Researcher: The target is a DUF2950 domain-containing protein from Thiocapsa sp. KS1.

Target sequence: MGPLVDDAIEEGYEVGDDGEGRRPYHGYYFKILTAQGPSAPGGAKPYLEGGKLADGFGLLAWPASYGNSGIMSFQVNQRGLVYQADLGEDTAAVAEAIDAYDPGEGWEPVVD

Starting minibinder: KKKSKKLKKIFFKKLKSSKFNGIQVFEIARKFIKIIIKNTWKNLSRKEKDEYIDEGAEILLEELAKLL

Backbone model:
Amino acid sequence: MGPLVDDAIEEGYEVGDDGEGRRPYHGYYFKILTAQGPSAPGGAKPYLEGGKLADGFGLLAWPASYGNSGIMSFQVNQRGLVYQADLGEDTAAVAEAIDAYDPGEGWEPVVD
Amino acid sequence: KKKSKKLKKIFFKKLKSSKFNGIQVFEIARKFIKIIIKNTWKNLSRKEKDEYIDEGAEILLEELAKLL
């Protein structure tokens, strides 16, 4: 067993500091969204072309410990308007299943 | 911020071959972290808030750069 993981770390795309998957930043997990859904301006479309982001990107953030490190989850795309939602007790499972920027029902814009 | 400056340089170099406005992307990442701080990370000093915004934005840019 090497320092985090043996040869498996060369695949390293789930790496946090210790190599055991996603690592929270101050109690929040983050991921890049590589598509947008039907509720996004312009409708559903992939952001990737040839494995690279083209004219869009999304970001999703959710609490690592729902109720303790945070309640609201957040998303944004290249248009810069942040939405928030309370995804509930199952936030981690719901957020891990989100692969597209899609500010549909339950998501509300965040006003600075 | 030695890591932030290095990450911006790498990100900007990749941007020359893409359609993205790197300054705009960086500002969106900073805005994203700032909103999370305002709604979630209470009891931070002003210095800690500024550091978290910069550090958080750097992390997001590093992840985005992997897809550029």

Modeller: All structures and binding outcomes here are computed predictions, not measurements.

Researcher: The starting binder is our reference, the design to beat. Its F20 lies against target residues L53 to F57 and its L68 against L53, while K38 and E51 only graze the target. Is the F20Y/K38A/E51F/L68F variant predicted to hold on as well?

Modeller: Yes, about as well, so the reference stays. Y20 trades several contacts for a hydrogen bond to the target's G56 backbone and packing on Q78, and F68 adds target F57. Gains and losses may cancel.

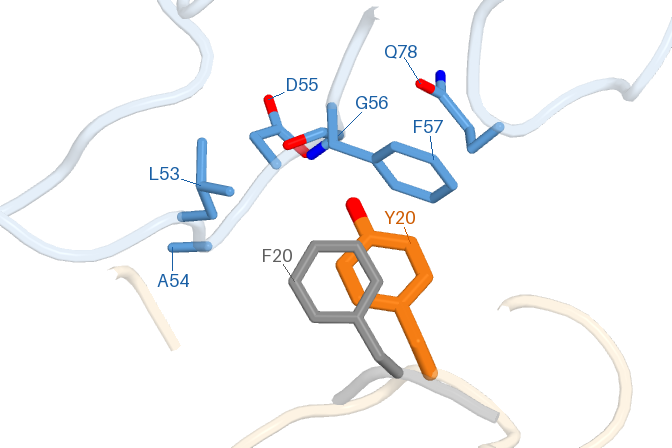
F20Y beside target L53 to F57 and Q78, with the old side chain gray, the new one orange and the target's residues blue. The close-ups each come from a single predicted structure, whose polar contacts are dashed; some don't hold up in repeat predictions, and the text doesn't count them.

Researcher: Binder F32 sits among target F30, L59, A61, F74, V76 and V82. Binder I28 touches F57 and V76, T40 hydrogen-bonds to Y28, and L67 meets I32 and L53. Does I28V/F32D/T40I/L67F leave affinity intact?

Modeller: No, predicted affinity drops sharply, and no reliable bound arrangement emerges. I suspect F32D, which would bury a charge in a hydrophobic pocket, but it isn't isolated.

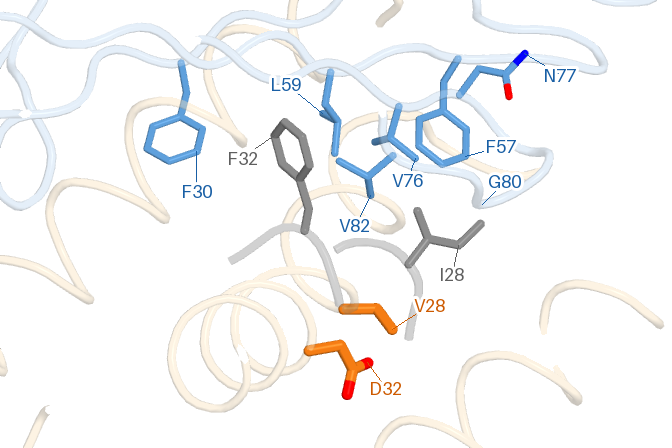
F32D and I28V laid onto the reference's pose, near target F30, F57, L59 and V76.

Researcher: Binder K34 has no lasting contact. W41 rests on target Y25 and H26, hydrogen-bonding to the latter's backbone. How does K34R/W41Y affect the thermodynamic favourability of binding?

Modeller: It goes up in the prediction, and this becomes the reference. R34 forms a salt bridge with target D112, and Y41 packs against and hydrogen-bonds to H26, although binder T40 loses its bond to Y28. Arginine's reach plausibly helps, but either substitution could be responsible.

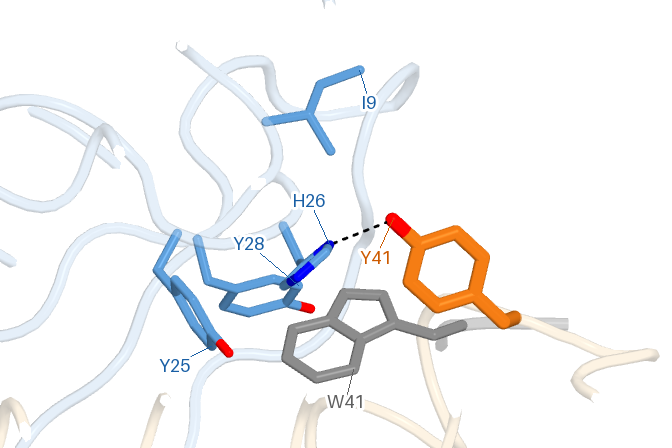
W41Y near target Y25, H26 and Y28.

Researcher: Binder K19 pairs with target D55, K31 bonds to the G80 backbone, I33 touches F30, and L67 packs against I32 and L53. Does K19R/K31M/I33V/L67K undermine the reference?

Modeller: No, it is predicted to keep pace, without displacing it. R19 adds a salt bridge to target E49, M31 swaps its hydrogen bond for packing, and V33 loses F30. K67 keeps the backbone bond to target L53, and its long aliphatic stem probably stands in for leucine.

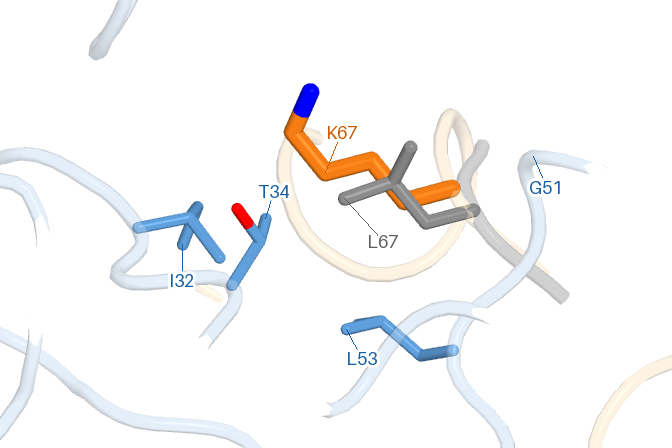
L67K beside target I32, T34 and L53.

Researcher: Next is I28F/Y52L/E55D/L67Q. Binder I28 lies against target F57, V76, Q78 and G80, Y52 and E55 hydrogen-bond to Y25, and L67 bonds to the L53 backbone. Does it improve binding?

Modeller: No, predicted binding is much worse. The binder shifts, F28 reaches target L59 and N77, D55 scarcely meets Y25, and Q67 bonds to the backbone of F30 and I32 instead. The bulky ring may displace its helix, though the other substitutions could contribute.

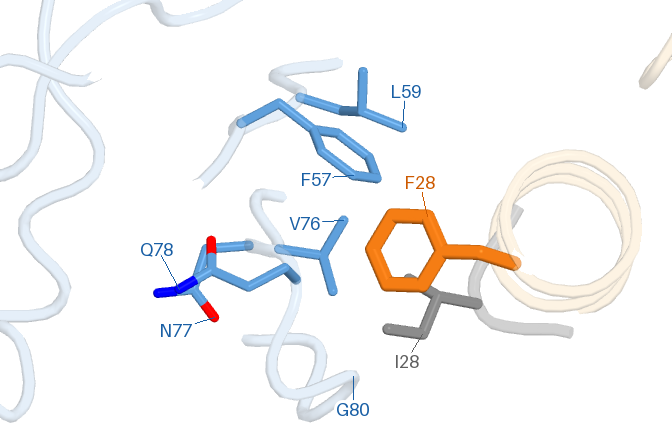
I28F among target F57, L59, V76 and Q78.

Researcher: Binder E55 packs on target Y25 as well as bonding to it, and L68 brushes K52 and L53. True or false: E55F/L68I would boost affinity.

Modeller: False; predicted affinity stays level. F55 still packs against target Y25 and I68 remains peripheral, so that hydrogen bond appears dispensable.

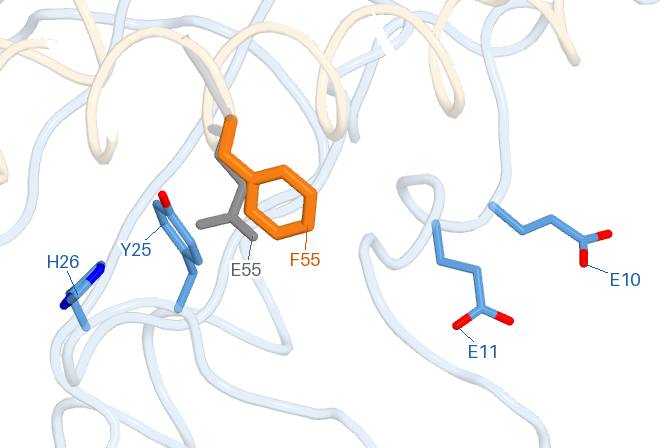
E55F near target Y25 and H26.

Researcher: Binder K31 bonds to target G80, N39 bonds to Y28 and touches F74, I59 meets Y25, and L64 covers I32 and F57. Does K31E/N39W/I59V/L64H hold on as well as the reference?

Modeller: No, it is expected to hold far less well. E31 puts a negative charge near target D112, W39 packs on M72 and F74 but loses the Y28 bond, and V59 loses contact. H64 keeps its neighbours but is more polar. Repulsion and lost contacts may add up.

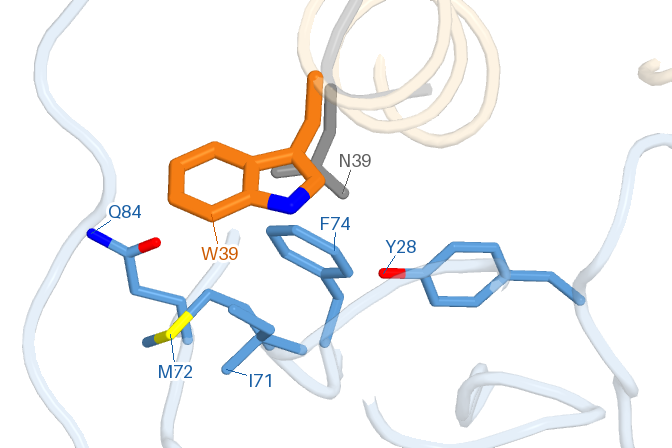
N39W near target Y28, M72 and F74.

Researcher: Binder N39 has those Y28 and F74 contacts, while T40 just skims target H26, Y28 and S69. Does N39R/T40D leave affinity intact?

Modeller: No, computed affinity drops. R39 loses both contacts and only grazes target I71, while D40 gains nothing. Asparagine's compact amide may suit this spot, though the added acid could also cost something.

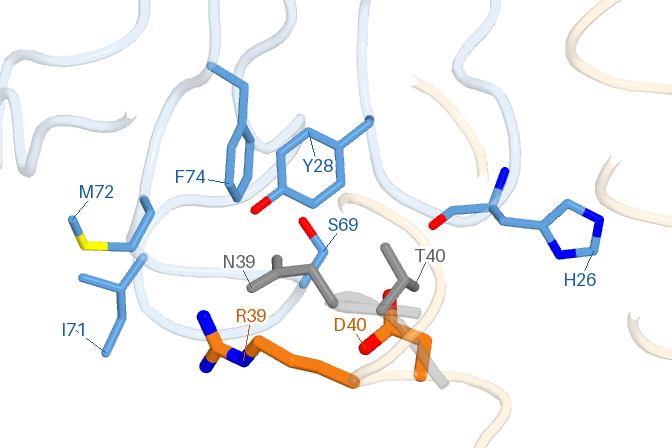
N39R and T40D near target H26, Y28, I71 and F74.

Researcher: Binder V25 touches target F57, and L64 touches F57 and I32. What does V25T/L64M do to the favourability of binding?

Modeller: It is essentially unaffected in the prediction. Both keep their contacts, presumably because threonine matches valine's shape and methionine preserves the hydrophobic cover.

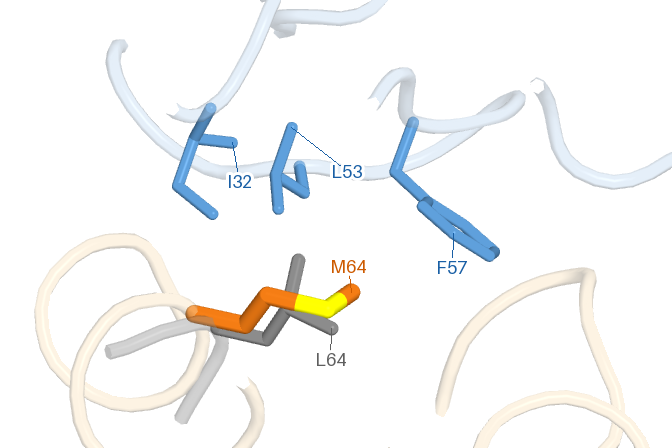
L64M beside target I32, L53 and F57.

Researcher: Binder I10 makes no steady contact, V25 and I28 share target F57, and T40 is marginal. Does I10L/V25T/I28V/T40I undermine the reference?

Modeller: No, predicted binding keeps pace. V28 loses target Q78 but retains F57, V76 and G80. I40 packs against H26 and Y28, while binder N39 loses its Y28 bond. Tolerance of I28V and T40I here points further toward F32D or L67F in the earlier collapse.

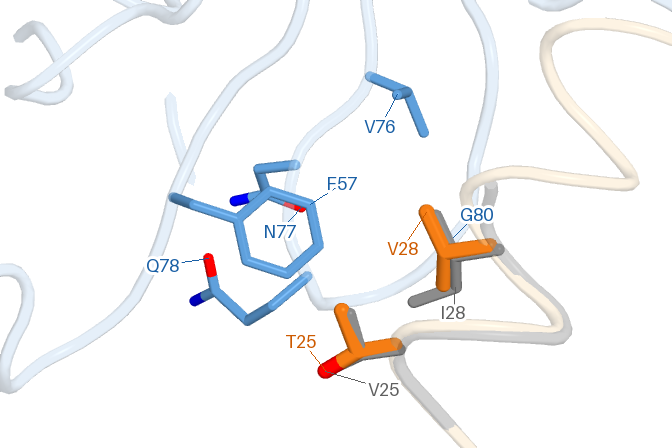
I28V and V25T near target F57, V76 and G80.

Researcher: Binder E63 hardly reaches target I32, while L64 packs against it and F57. Does E63D/L64E improve binding?

Modeller: No, it makes predicted binding much worse. D63 has no lasting contact, and E64 leaves target F57 to lie against I32 and L53. Since methionine is tolerated at 64, the likely problem is a charge on this hydrophobic patch.

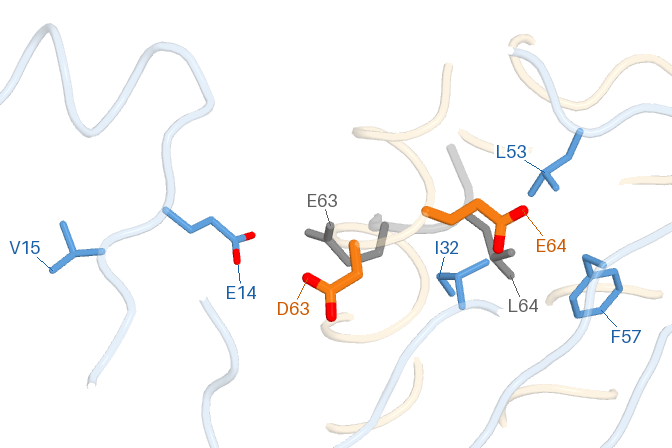
L64E and E63D near target I32, L53 and F57.

Researcher: Binder F20 rests on target L53, A54, G56 and F57, and the binder's own G56 makes a backbone bond to target Y25. T40 and E63 are marginal. True or false: F20H/T40D/G56A/E63R would boost affinity.

Modeller: False; predicted affinity falls steeply. H20 packs less widely but bonds to the target's L53 backbone. A56 presses against Y25 without the hydrogen bond, and binder N39 loses its Y28 bond. The added methyl may crowd Y25, but no single cause is established.

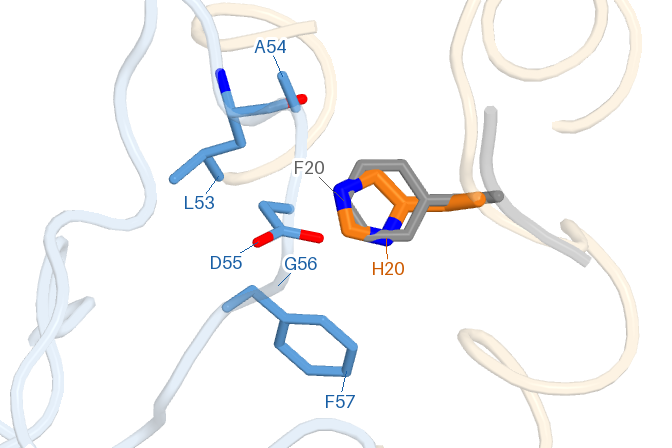
F20H beside target L53 to F57.

Researcher: Binder F20 has those same contacts, and L60 packs against target F30 and L59. Does F20R/L60M hold on as well as before?

Modeller: Yes, about as well in the prediction. R20 loses all steady contact, while M60 keeps its partners and adds target V15. Either the ring at 20 matters little or methionine compensates.

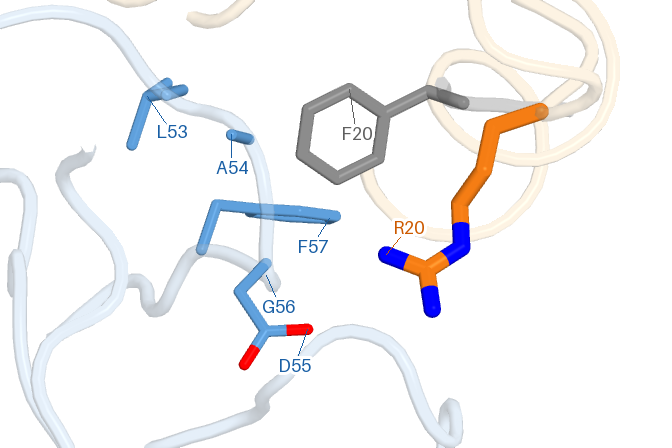
F20R near target L53 to F57.

Researcher: Now F20L/Q24K/I28V/E63Q. Binder F20 and I28 both touch target F57, Q24 grazes Q78, and E63 grazes I32. Is affinity left intact?

Modeller: Predicted affinity actually increases, making this the reference. L20 packs along target L53 to G56, and neighbouring binder K19 gains a salt bridge to E49 and a backbone bond to D55. V28 keeps F57, V76 and G80, while K24 and Q63 touch little. Leucine may let the loop settle, and the added positive charge may suit this acidic target, but neither effect is isolated.

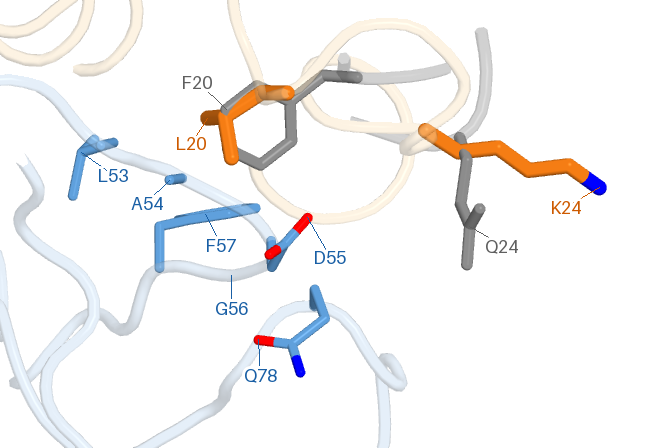
F20L and Q24K near target L53 to F57 and Q78.

Researcher: Binder F32 fills its pocket, I33 touches target F30, E55 bonds to Y25, and E62 makes no steady contact. How does F32D/I33A/E55V/E62F affect the favourability of binding?

Modeller: It goes far down in the prediction. D32 retains only target L59 and V76, A33 moves to Y25, and V55 and F62 offer little. Both variants with F32D fare badly, consistent with a pocket that disfavours a small, charged group.

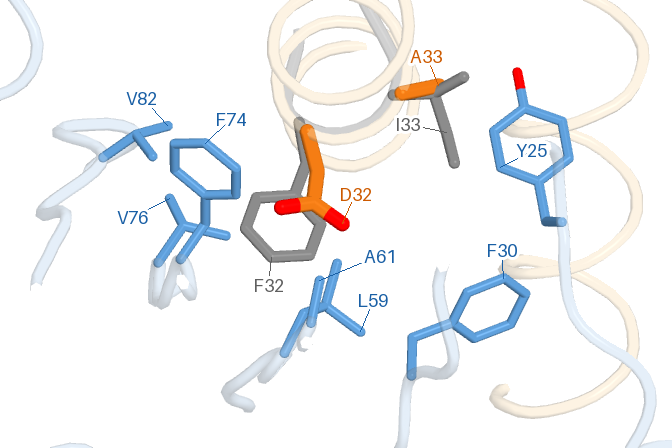
F32D and I33A near target Y25, F30, L59, F74 and V76.

Researcher: With binder F32 in that pocket and E55 bonded to target Y25, does F32Y/E55Q undermine the reference?

Modeller: No, it is predicted to keep pace. Y32 preserves most of the packing and hydrogen-bonds to the backbone of target L59, A61 and F74, which may just repay the cost of burying its hydroxyl. Q55 still packs against Y25.

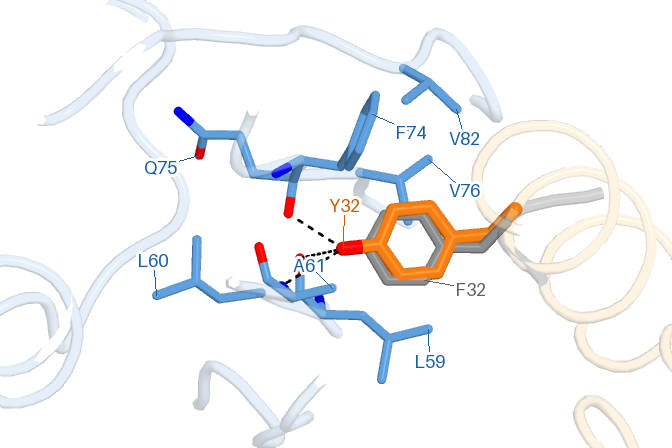
F32Y among target L59, A61, F74 and V76.

Researcher: Binder I23 lies against target D55, F57 and Q78, and I36 against Y28, F30, A61 and F74. K3 and T40 barely make contact. Does K3F/I23F/I36T/T40I improve binding?

Modeller: No, predicted binding worsens. F23 loses its contacts, T36 gives up target A61 and F74, and binder K19 loses its backbone bond to D55. I40 packs as it did when tolerated earlier, so the losses at 23 and 36 are likelier causes.

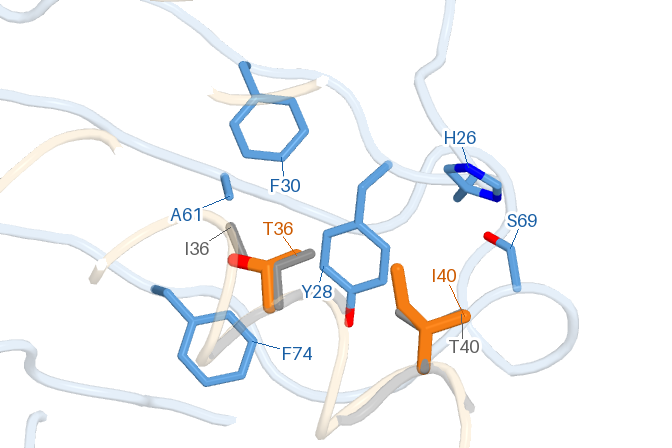
I36T and T40I near target Y28, F30, A61 and F74.

Researcher: Which design comes out best, and what does this target want?

Modeller: The best carries F20L/Q24K/I28V/K34R/W41Y/E63Q. It is predicted to bind far better than the start, with a confidently modelled interface.

Final sequence: KKKSKKLKKIFFKKLKSSKLNGIKVFEVARKFIRIIIKNTYKNLSRKEKDEYIDEGAEILLEQLAKLL

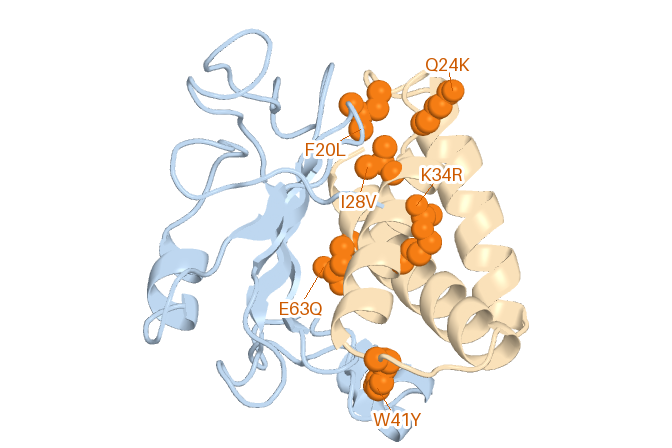
The final complex, with the target pale blue, the binder pale orange and side chains that differ from the start as orange spheres.

Modeller: The predictions favor a hydrophobic core with an aromatic ring at binder 32, supported by isoleucines at 35 and 36, valine or isoleucine at 28, and leucine or methionine at 60 and 64. Around it, they favor binder L20 and I23 along the target's L53 to F57 stretch, basic residues at 19 and 34 facing target E49 and D112, N39 at target Y28, Y41 at target H26, and G56 close to target Y25.

They disfavor acids at binder 32 and 64, and possibly at 31. Extra bulk at 23, 28, 39 or 56 and threonine at 36 also look risky. These preferences are inferences, since every variant combines several substitutions.